The starting design was a 74-residue minibinder built from three helices, and it had no reliable modelled position on its target, an insertion element IS402-like domain-containing protein from Actinomycetes. All structures here are predictions, and every verdict on binding was computed from their interfaces rather than measured.

Target: MEVLARRLVPDEMWEVARALMPGRRPRRQGGGRAAADARTVMTAVVYVITSGCAWQNLPPAFGVTVPTAHRWFTRWTEANLWQNLCESTAHDPALAEWTRAIRDAAACRVYD

Starting design: EEFAEELIKKLKELLKKAKGKSSDEVDEIEDYLDDHMRSFMAFIKKMGKSSSSPVIAEIFLEIMIEIFEEFLNA

A model of the two together, with the target as the first chain:
Amino acid sequence: MEVLARRLVPDEMWEVARALMPGRRPRRQGGGRAAADARTVMTAVVYVITSGCAWQNLPPAFGVTVPTAHRWFTRWTEANLWQNLCESTAHDPALAEWTRAIRDAAACRVYD
Amino acid sequence: EEFAEELIKKLKELLKKAKGKSSDEVDEIEDYLDDHMRSFMAFIKKMGKSSSSPVIAEIFLEIMIEIFEEFLNA
Repeated sequence: MEVLARRLVPDEMWEVARALMPGRRPRRQGGGRAAADARTVMTAVVYVITSGCAWQNLPPAFGVTVPTAHRWFTRWTEANLWQNLCESTAHDPALAEWTRAIRDAAACRVYD
Repeated sequence: EEFAEELIKKLKELLKKAKGKSSDEVDEIEDYLDDHMRSFMAFIKKMGKSSSSPVIAEIFLEIMIEIFEEFLNA
């Protein structure tokens, strides 16, 4: 799962996204399904919006609950995170292509 | 797209070889994967001209494989 998580949220993309988020959030726990860090939550959100699946079908393998993933998606979308991510990655064409795909996917999911 | 459907078929065949699983458990995972495939196909059709679709399809397939493997090893 870690390899797929890095494909969904590359390290370079995460570094940019982390800087755009309100405050730094240290990792609270190394395990347990009751806790999730921001990168893990972003990975689950990116999967759901880019896969087209219903939020209720979020695979448990991500280790993130459906309400948590949906709440953070809503919060990030309201903060315009996806557009800011595109703008901050515009200098790297390969990364910009992926962040643009994520932004477009997020826009499609707002009214699902 | 058609490649993704073919891979999912192969994963379902492997699932049937899981002799330690009940038919109810097999039916549930098959329904779950079918729902994901149908949703993904509808989404890809909607995205149409996105240059990101091949990358997204590859990631989707690999995640479906991981879900099958977790089921088989449970």

Each candidate was made from the best design so far, called the parent, and compared with it. Edits always refer to binder residues.

Under Ile56→Leu, the predicted affinity of the binder moved upward. A defined pose emerged, with Leu56 of helix 3 resting against the target's Thr50 and Ala101. Leucine is the same size as isoleucine but branches farther from the backbone, which may have suited this shallow patch. This candidate became the parent.

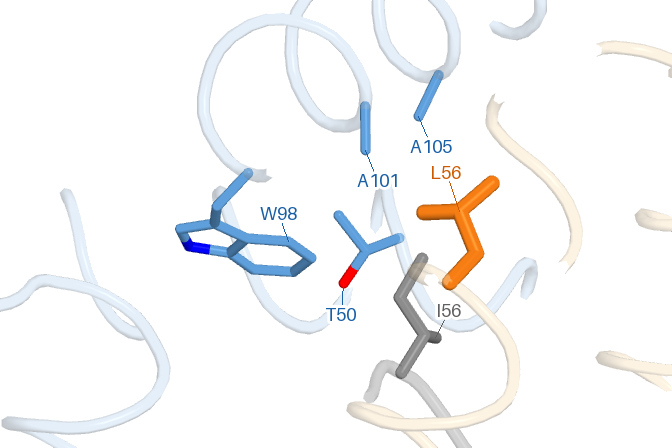
Ile56→Leu is shown beside target Thr50, Trp98, Ala101 and Ala105, with the old side chain gray, the new one orange and target residues blue. Throughout, dashed lines are the polar contacts of just the one model drawn; some don't hold up in repeat predictions, and the text doesn't count them.

The Glu70→Met variant's affinity was estimated to be close to the parent's. Near the end of helix 3, glutamate had hydrogen-bonded to the backbone of target Met1, whereas methionine lay against that residue. Trading a polar contact for a nonpolar one apparently came out even, and the parent stayed.

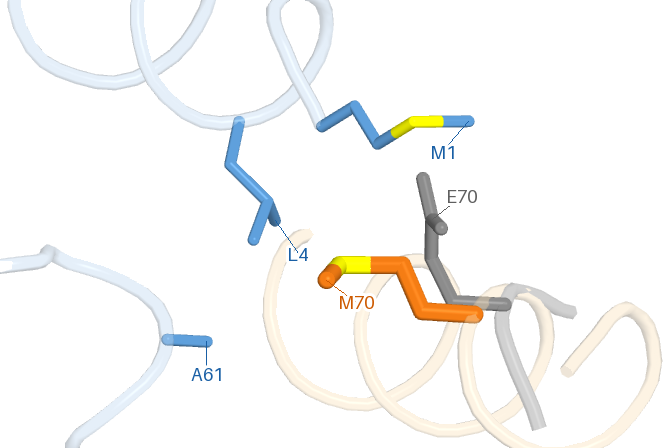
Glu70→Met is shown with target Met1, Leu4 and Ala61.

With Lys46→Arg + Phe60→Leu, predicted binding went down sharply, and the binder no longer settled in a credible position. In the parent, Lys46 of helix 2 had touched target Cys108 and formed a salt bridge with Asp112, while Phe60 of helix 3 covered target Ser51. Arginine kept the charge and leucine the hydrophobicity, so shape may have mattered, though either edit could have been responsible.

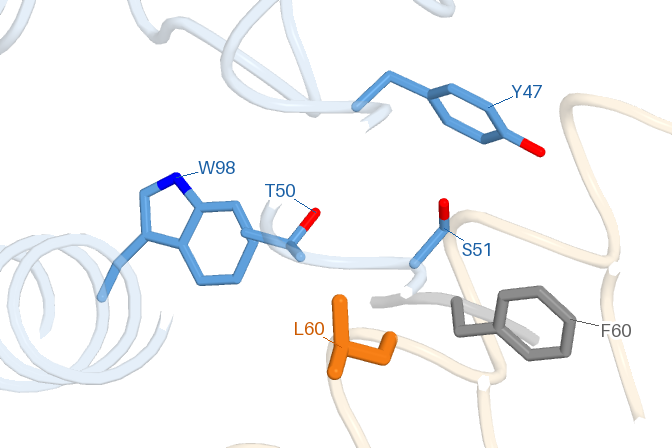
Phe60→Leu is shown with target Tyr47, Thr50, Ser51 and Trp98.

When it came to Ser39→Met + Leu56→Ile, modelled binding got much worse, and the pose dissolved. Ser39 of helix 2 had sat against target Cys53, and Leu56 against target Thr50 and Ala101. Restoring isoleucine undid the edit that first produced a pose, so the loss could not be pinned on methionine.

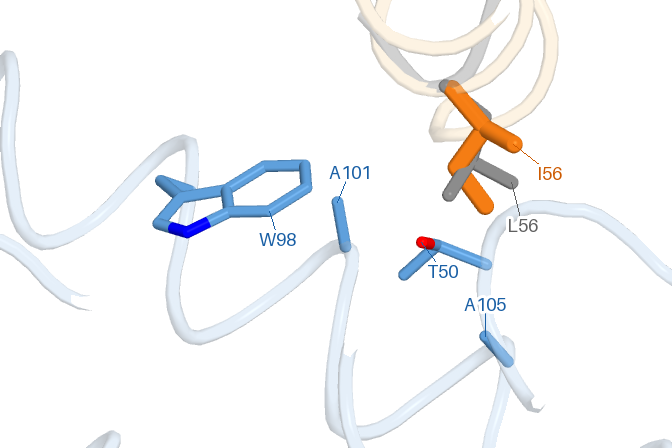
Leu56→Ile is shown with target Thr50, Trp98, Ala101 and Ala105.

For Ser39→Arg + Ser50→Pro, computed binding deteriorated severely versus the parent, leaving no dependable placement. Arginine put a long, charged side chain where a small serine had met target Cys53. Proline restricted a binder loop whose Ser50 had only grazed target Asp104. Crowding and loop strain were both plausible causes.

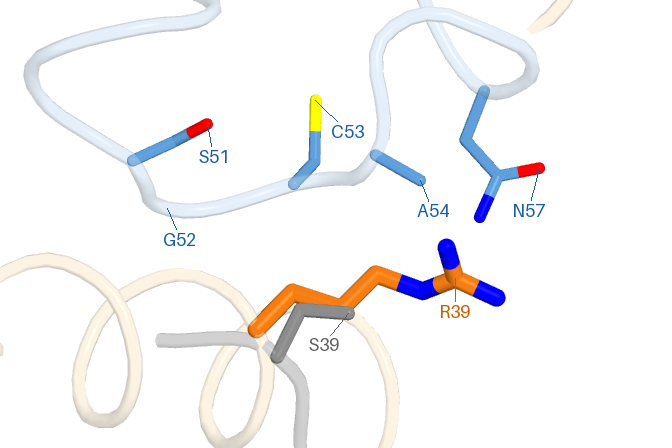
Ser39→Arg, laid onto the parent's pose, is shown with target Ser51, Gly52, Cys53, Ala54 and Asn57.

The binder with Val55→Ile + Ile63→Ser was predicted to outbind the parent. In helix 3, the longer Ile55 kept valine's contact with target Glu97 and also reached Trp98. Ser63 still met target Leu4 and Tyr47 but gave up Leu8. Elsewhere, the binder's Tyr32 gained a hydrogen bond to the backbone of target Asn57, Ile67 met target Tyr47, and Glu70 met target Ala61 while losing its hydrogen bond to Met1. These scattered changes suggested that the binder had reseated itself. Both edits were carried forward, with neither tested alone.

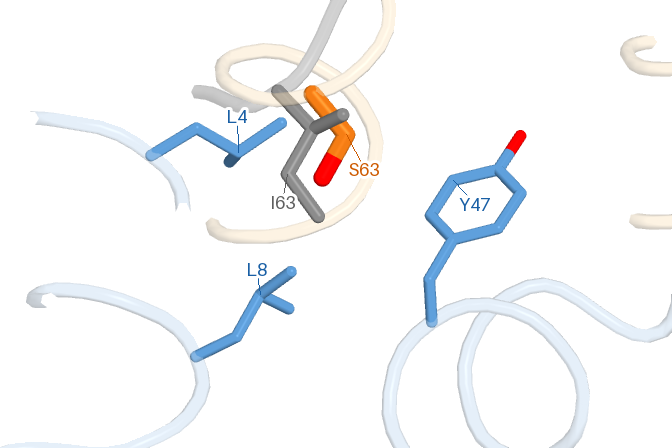
Ile63→Ser is shown with target Leu4, Leu8 and Tyr47.

Under Ser39→Thr + Phe40→Trp + Glu70→Lys, predicted affinity moved steeply downward, and no trustworthy pose remained. The first two edits enlarged helix 2 side chains that had rested on target Cys53 and Ser51, respectively. The third reversed a charge beside target Met1 and Ala61. Extra bulk may have pushed the helix away, but the effects were not separated.

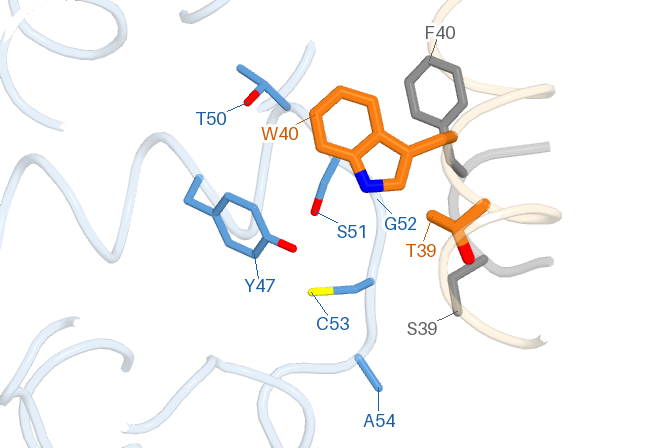
Ser39→Thr + Phe40→Trp is shown with target Tyr47, Thr50, Ser51, Gly52, Cys53 and Ala54.

The affinity of Phe40→Val + Ser50→Asn + Glu70→Asn was estimated to be far lower than the parent's, again without a settled pose. Valine removed the ring that had lain on target Ser51. The asparagines replaced a loop serine that brushed target Asp104 and a glutamate that reached target Met1 and Ala61. Losing the aromatic surface was one possible cause among several.

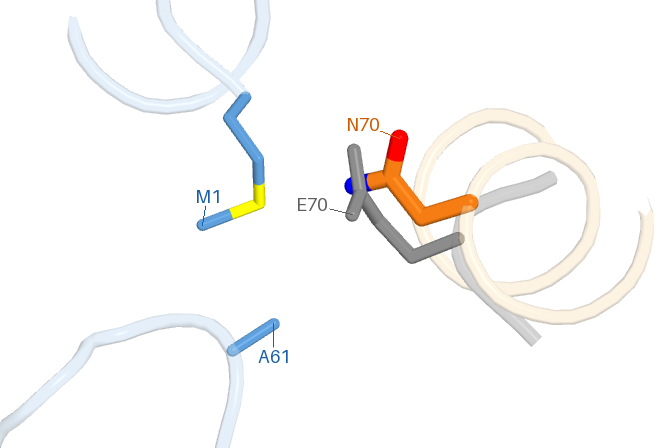
Glu70→Asn is shown with target Met1 and Ala61.

With Ala57→Gln, predicted binding went up. Neither residue at this helix 3 position touched the target consistently, and the only contact change was the loss of a hydrogen bond between binder Asp35 and target Asn57. The contacts did not explain the gain. Gln57 entered the parent.

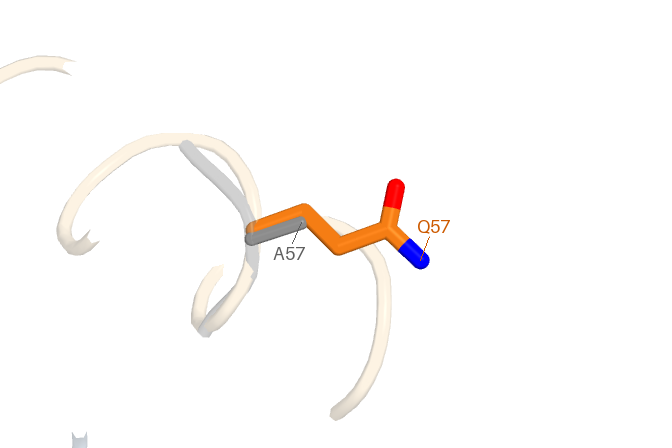
Ala57→Gln is shown with no target residue close enough to be drawn.

As for Phe60→Ser, modelled binding got much worse. Serine made a hydrogen bond to the backbone of target Thr50, but the ring's packing on target Ser51 was gone. The binder's Ser63 also lost target Leu4, and its Glu70 lost target Ala61. This single edit suggested that a new hydrogen bond was poor compensation for a broad aromatic surface, consistent with the earlier loss in the candidate containing Leu60.

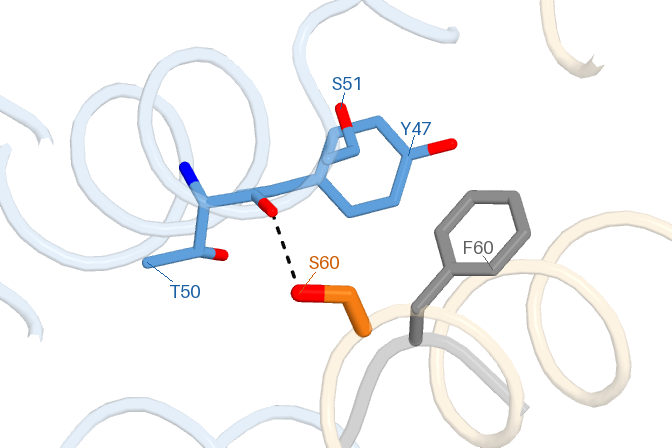
Phe60→Ser is shown with target Tyr47, Thr50 and Ser51.

For Ile67→Leu, computed binding held steady versus the parent. Isoleucine in helix 3 had nestled against target Tyr47, Pro59 and Phe62. Leucine kept all three and added Met1 and Leu4. This hydrophobic patch seemed to accept either shape, and touching more residues brought no evident advantage. The parent was unchanged.

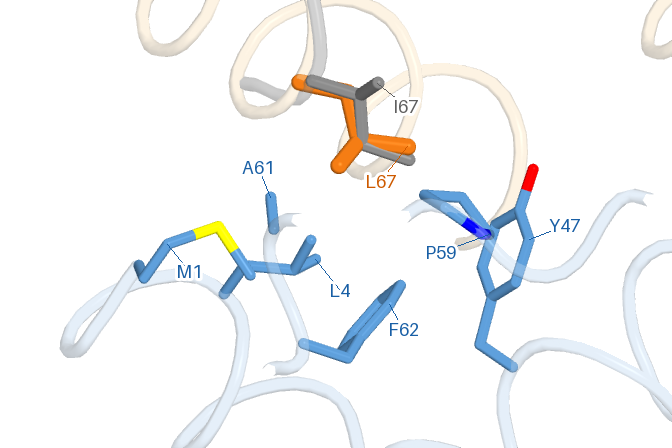
Ile67→Leu is shown with target Met1, Leu4, Tyr47, Pro59, Ala61 and Phe62.

The binder with Phe40→Asn + Leu56→Ser was predicted to underperform the parent. Asn40 hydrogen-bonded to the backbone of target Ser51 in place of the ring's packing. Ser56 left target Thr50 and Ala101 and merely brushed Trp98. The binder's Ile59 gained target Leu8, but its Ser52 lost target Ala101. Stripping two hydrophobic side chains probably cost more than the new contacts returned.

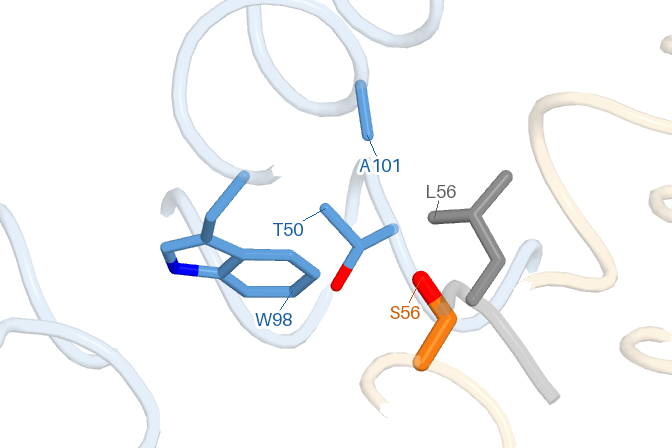
Leu56→Ser is shown with target Thr50, Trp98 and Ala101.

Under Ser39→Val, predicted affinity moved far downward, and the binder lost its defined position. Serine had only lightly touched the target's Ser51, Gly52 and Cys53, yet this edit alone was enough. Methionine, arginine, threonine and valine are all larger than serine, and every candidate carrying one here had lost its pose. A likely reading was that helix 2 passed too close to the target loop to allow more bulk.

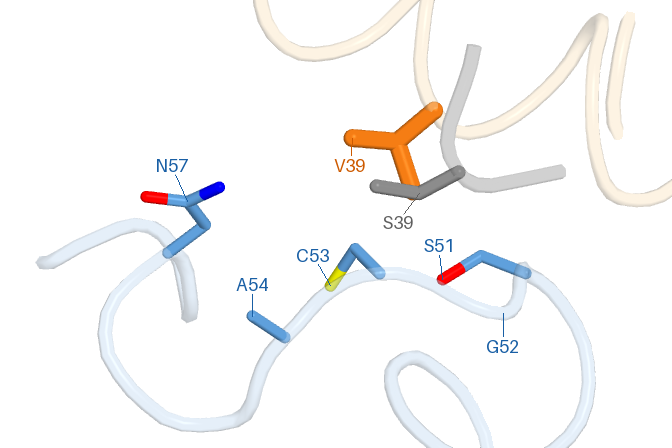
Ser39→Val is shown with target Ser51, Gly52, Cys53, Ala54 and Asn57.

The affinity of Asp27→Lys + Tyr32→Phe + Ile67→Leu was estimated to be higher than the parent's. In helix 2, position 27 had no lasting target contact before or after, and Phe32 touched target Pro59 more lightly than tyrosine had. Leu67 again added target Met1 and Leu4, while binder Glu66 gained target Val3. Since Leu67 alone had been neutral on this parent, the gain presumably needed at least one helix 2 edit. All three were kept.

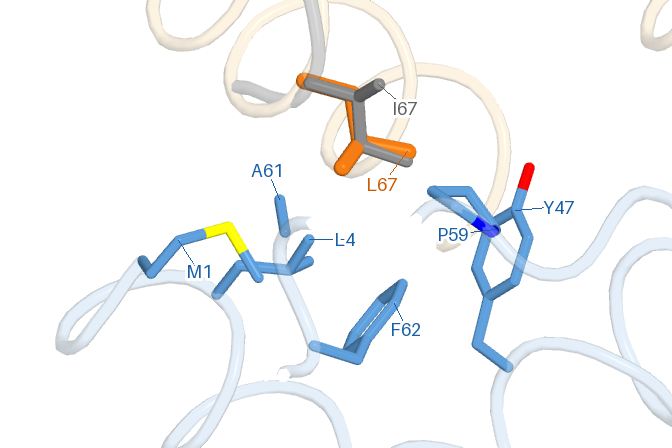
Ile67→Leu is shown with target Met1, Leu4, Tyr47, Pro59, Ala61 and Phe62.

With Glu70→Met on this newer parent, predicted binding went up. Glutamate had both touched target Met1 and hydrogen-bonded to its backbone, and methionine kept only the packing. Binder Ser63 lost target Leu4, and Leu67 lost target Met1, so the contacts offered no clear reason for the gain. The same edit had been neutral earlier, suggesting that its value depended on the surrounding sequence. Met70 was carried forward.

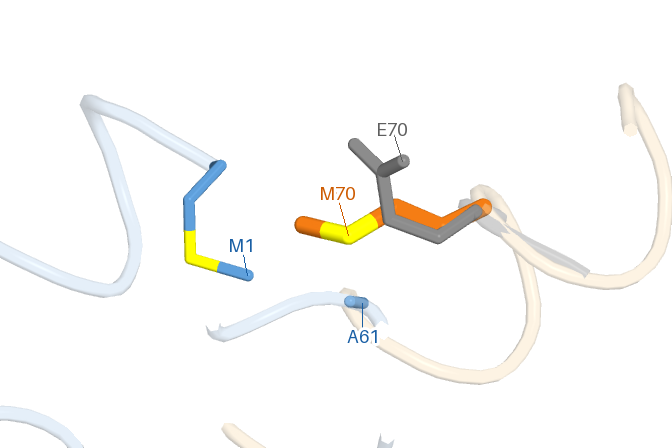
Glu70→Met is shown with target Met1 and Ala61.

When it came to Ile59→Glu, modelled binding got far worse, with no convincing pose left. Ile59 of helix 3 had packed against target Arg7 and Trp98. A nearby arginine might seem to invite glutamate, but this site probably needed a nonpolar surface, and burying a carboxylate beside tryptophan would be costly.

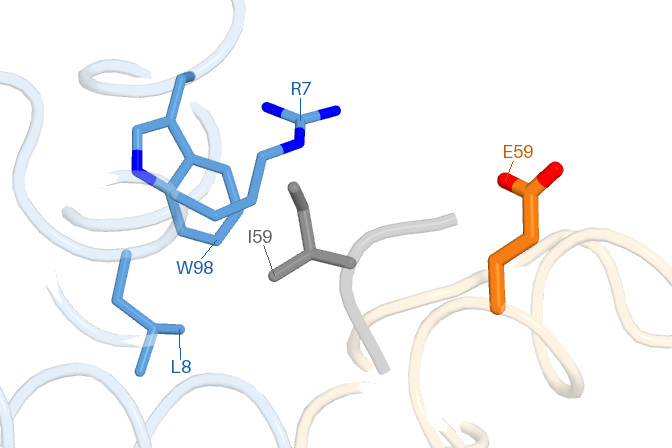
Ile59→Glu, laid onto the parent's pose, is shown with target Arg7, Leu8 and Trp98.

For Leu14→Lys + Leu61→Gln, computed binding improved over the parent. These positions, in helices 1 and 3, made no persistent target contact in either form. Both edits replaced leucine with a polar side chain and might have acted through the binder's own fold, but the interface contacts gave no explanation. The pair joined the parent.

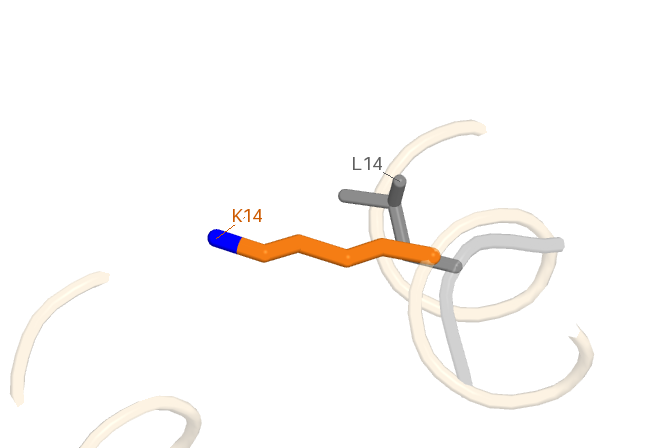
Leu14→Lys is shown with no target residue close enough to be drawn.

The binder with Leu67→Phe was predicted to match the parent. The ring met the same target residues as leucine: Leu4, Tyr47, Pro59 and Phe62. Binder Phe32 gained packing on target Pro59, and Ser63 regained target Leu4, without a net benefit. The patch again appeared tolerant of different hydrophobic shapes, and leucine stayed.

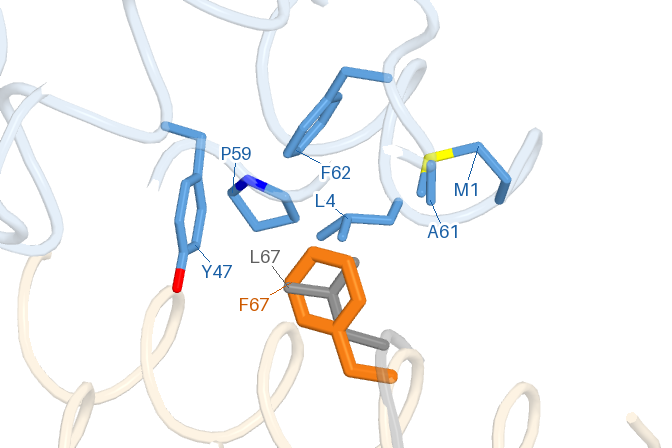
Leu67→Phe is shown with target Met1, Leu4, Tyr47, Pro59, Ala61 and Phe62.

Under Phe43→Val, predicted affinity moved downward. From helix 2, phenylalanine had spanned the target's Thr50, Gly52, Ala105 and Cys108, whereas valine only skimmed target residues Ile49 through Gly52. Binder Ser39 gained target Gly52, Phe40 formed a backbone hydrogen bond with target Ser51, and Ser63 met target Leu4, but Met47 lost target Cys108. Valine was probably too short to bridge the target's loop and helix, and the edit was dropped.

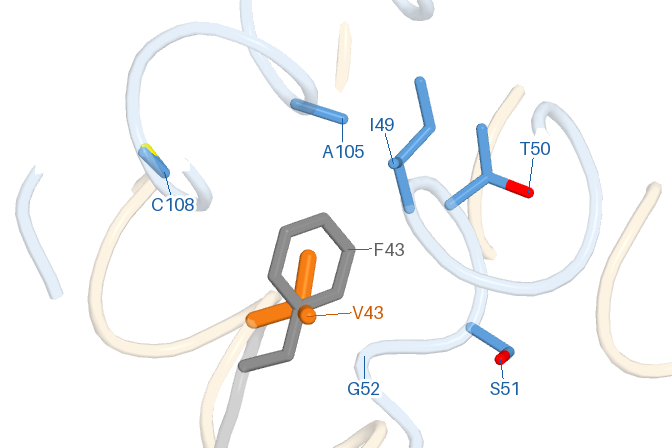
Phe43→Val is shown with target Ile49, Thr50, Ser51, Gly52, Ala105 and Cys108.

The best design overall was the candidate that introduced Leu14→Lys + Leu61→Gln. It also carried Asp27→Lys + Tyr32→Phe + Val55→Ile + Ile56→Leu + Ala57→Gln + Ile63→Ser + Ile67→Leu + Glu70→Met. Its modelled interface was well defined, and its predicted binding was far better than that of the start.

Final design: EEFAEELIKKLKEKLKKAKGKSSDEVKEIEDFLDDHMRSFMAFIKKMGKSSSSPILQEIFQESMIELFEMFLNA

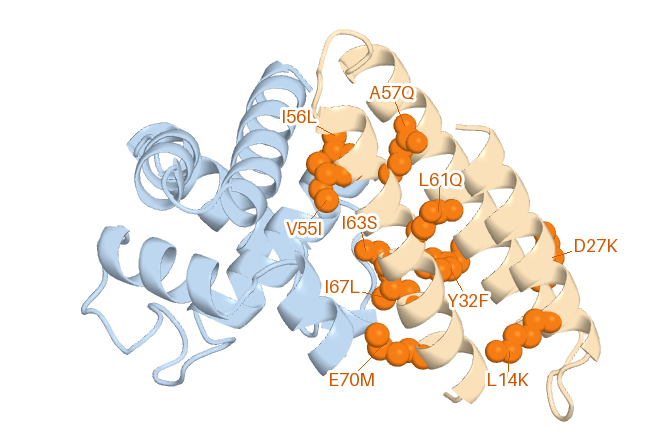
The final complex is shown with the target pale blue, the binder pale orange and the side chains that differ from the start as orange spheres.

The predictions favored a binder that laid two helices across the target's Tyr47 to Cys53 stretch and its neighboring helices. The central positions were large and hydrophobic: Phe43 reaching target Ala105 and Cys108, Phe60 on target Ser51, Leu56 on target Thr50 and Ala101, and Ile59 against target Arg7 and Trp98. Phe40 and Ile55 extended this surface, though neither was tested alone. Position 67 accepted isoleucine, leucine or phenylalanine, and methionine at 70 helped in the later background. Small serine was favored at 39, and was retained at 63 as part of a paired edit.

Polar contacts bordered this core in the final model. Binder His36 hydrogen-bonded to target Tyr47 and the Asn57 backbone, and Ser52 to target Asp104. Binder Lys46 formed a salt bridge with target Asp112, as did Glu58 and Glu62 with target Arg7. The predictions argued against adding bulk at 39, placing glutamate at 59, returning to isoleucine at 56, or shrinking the rings at 43 and 60, even where a hydrogen bond was gained in exchange.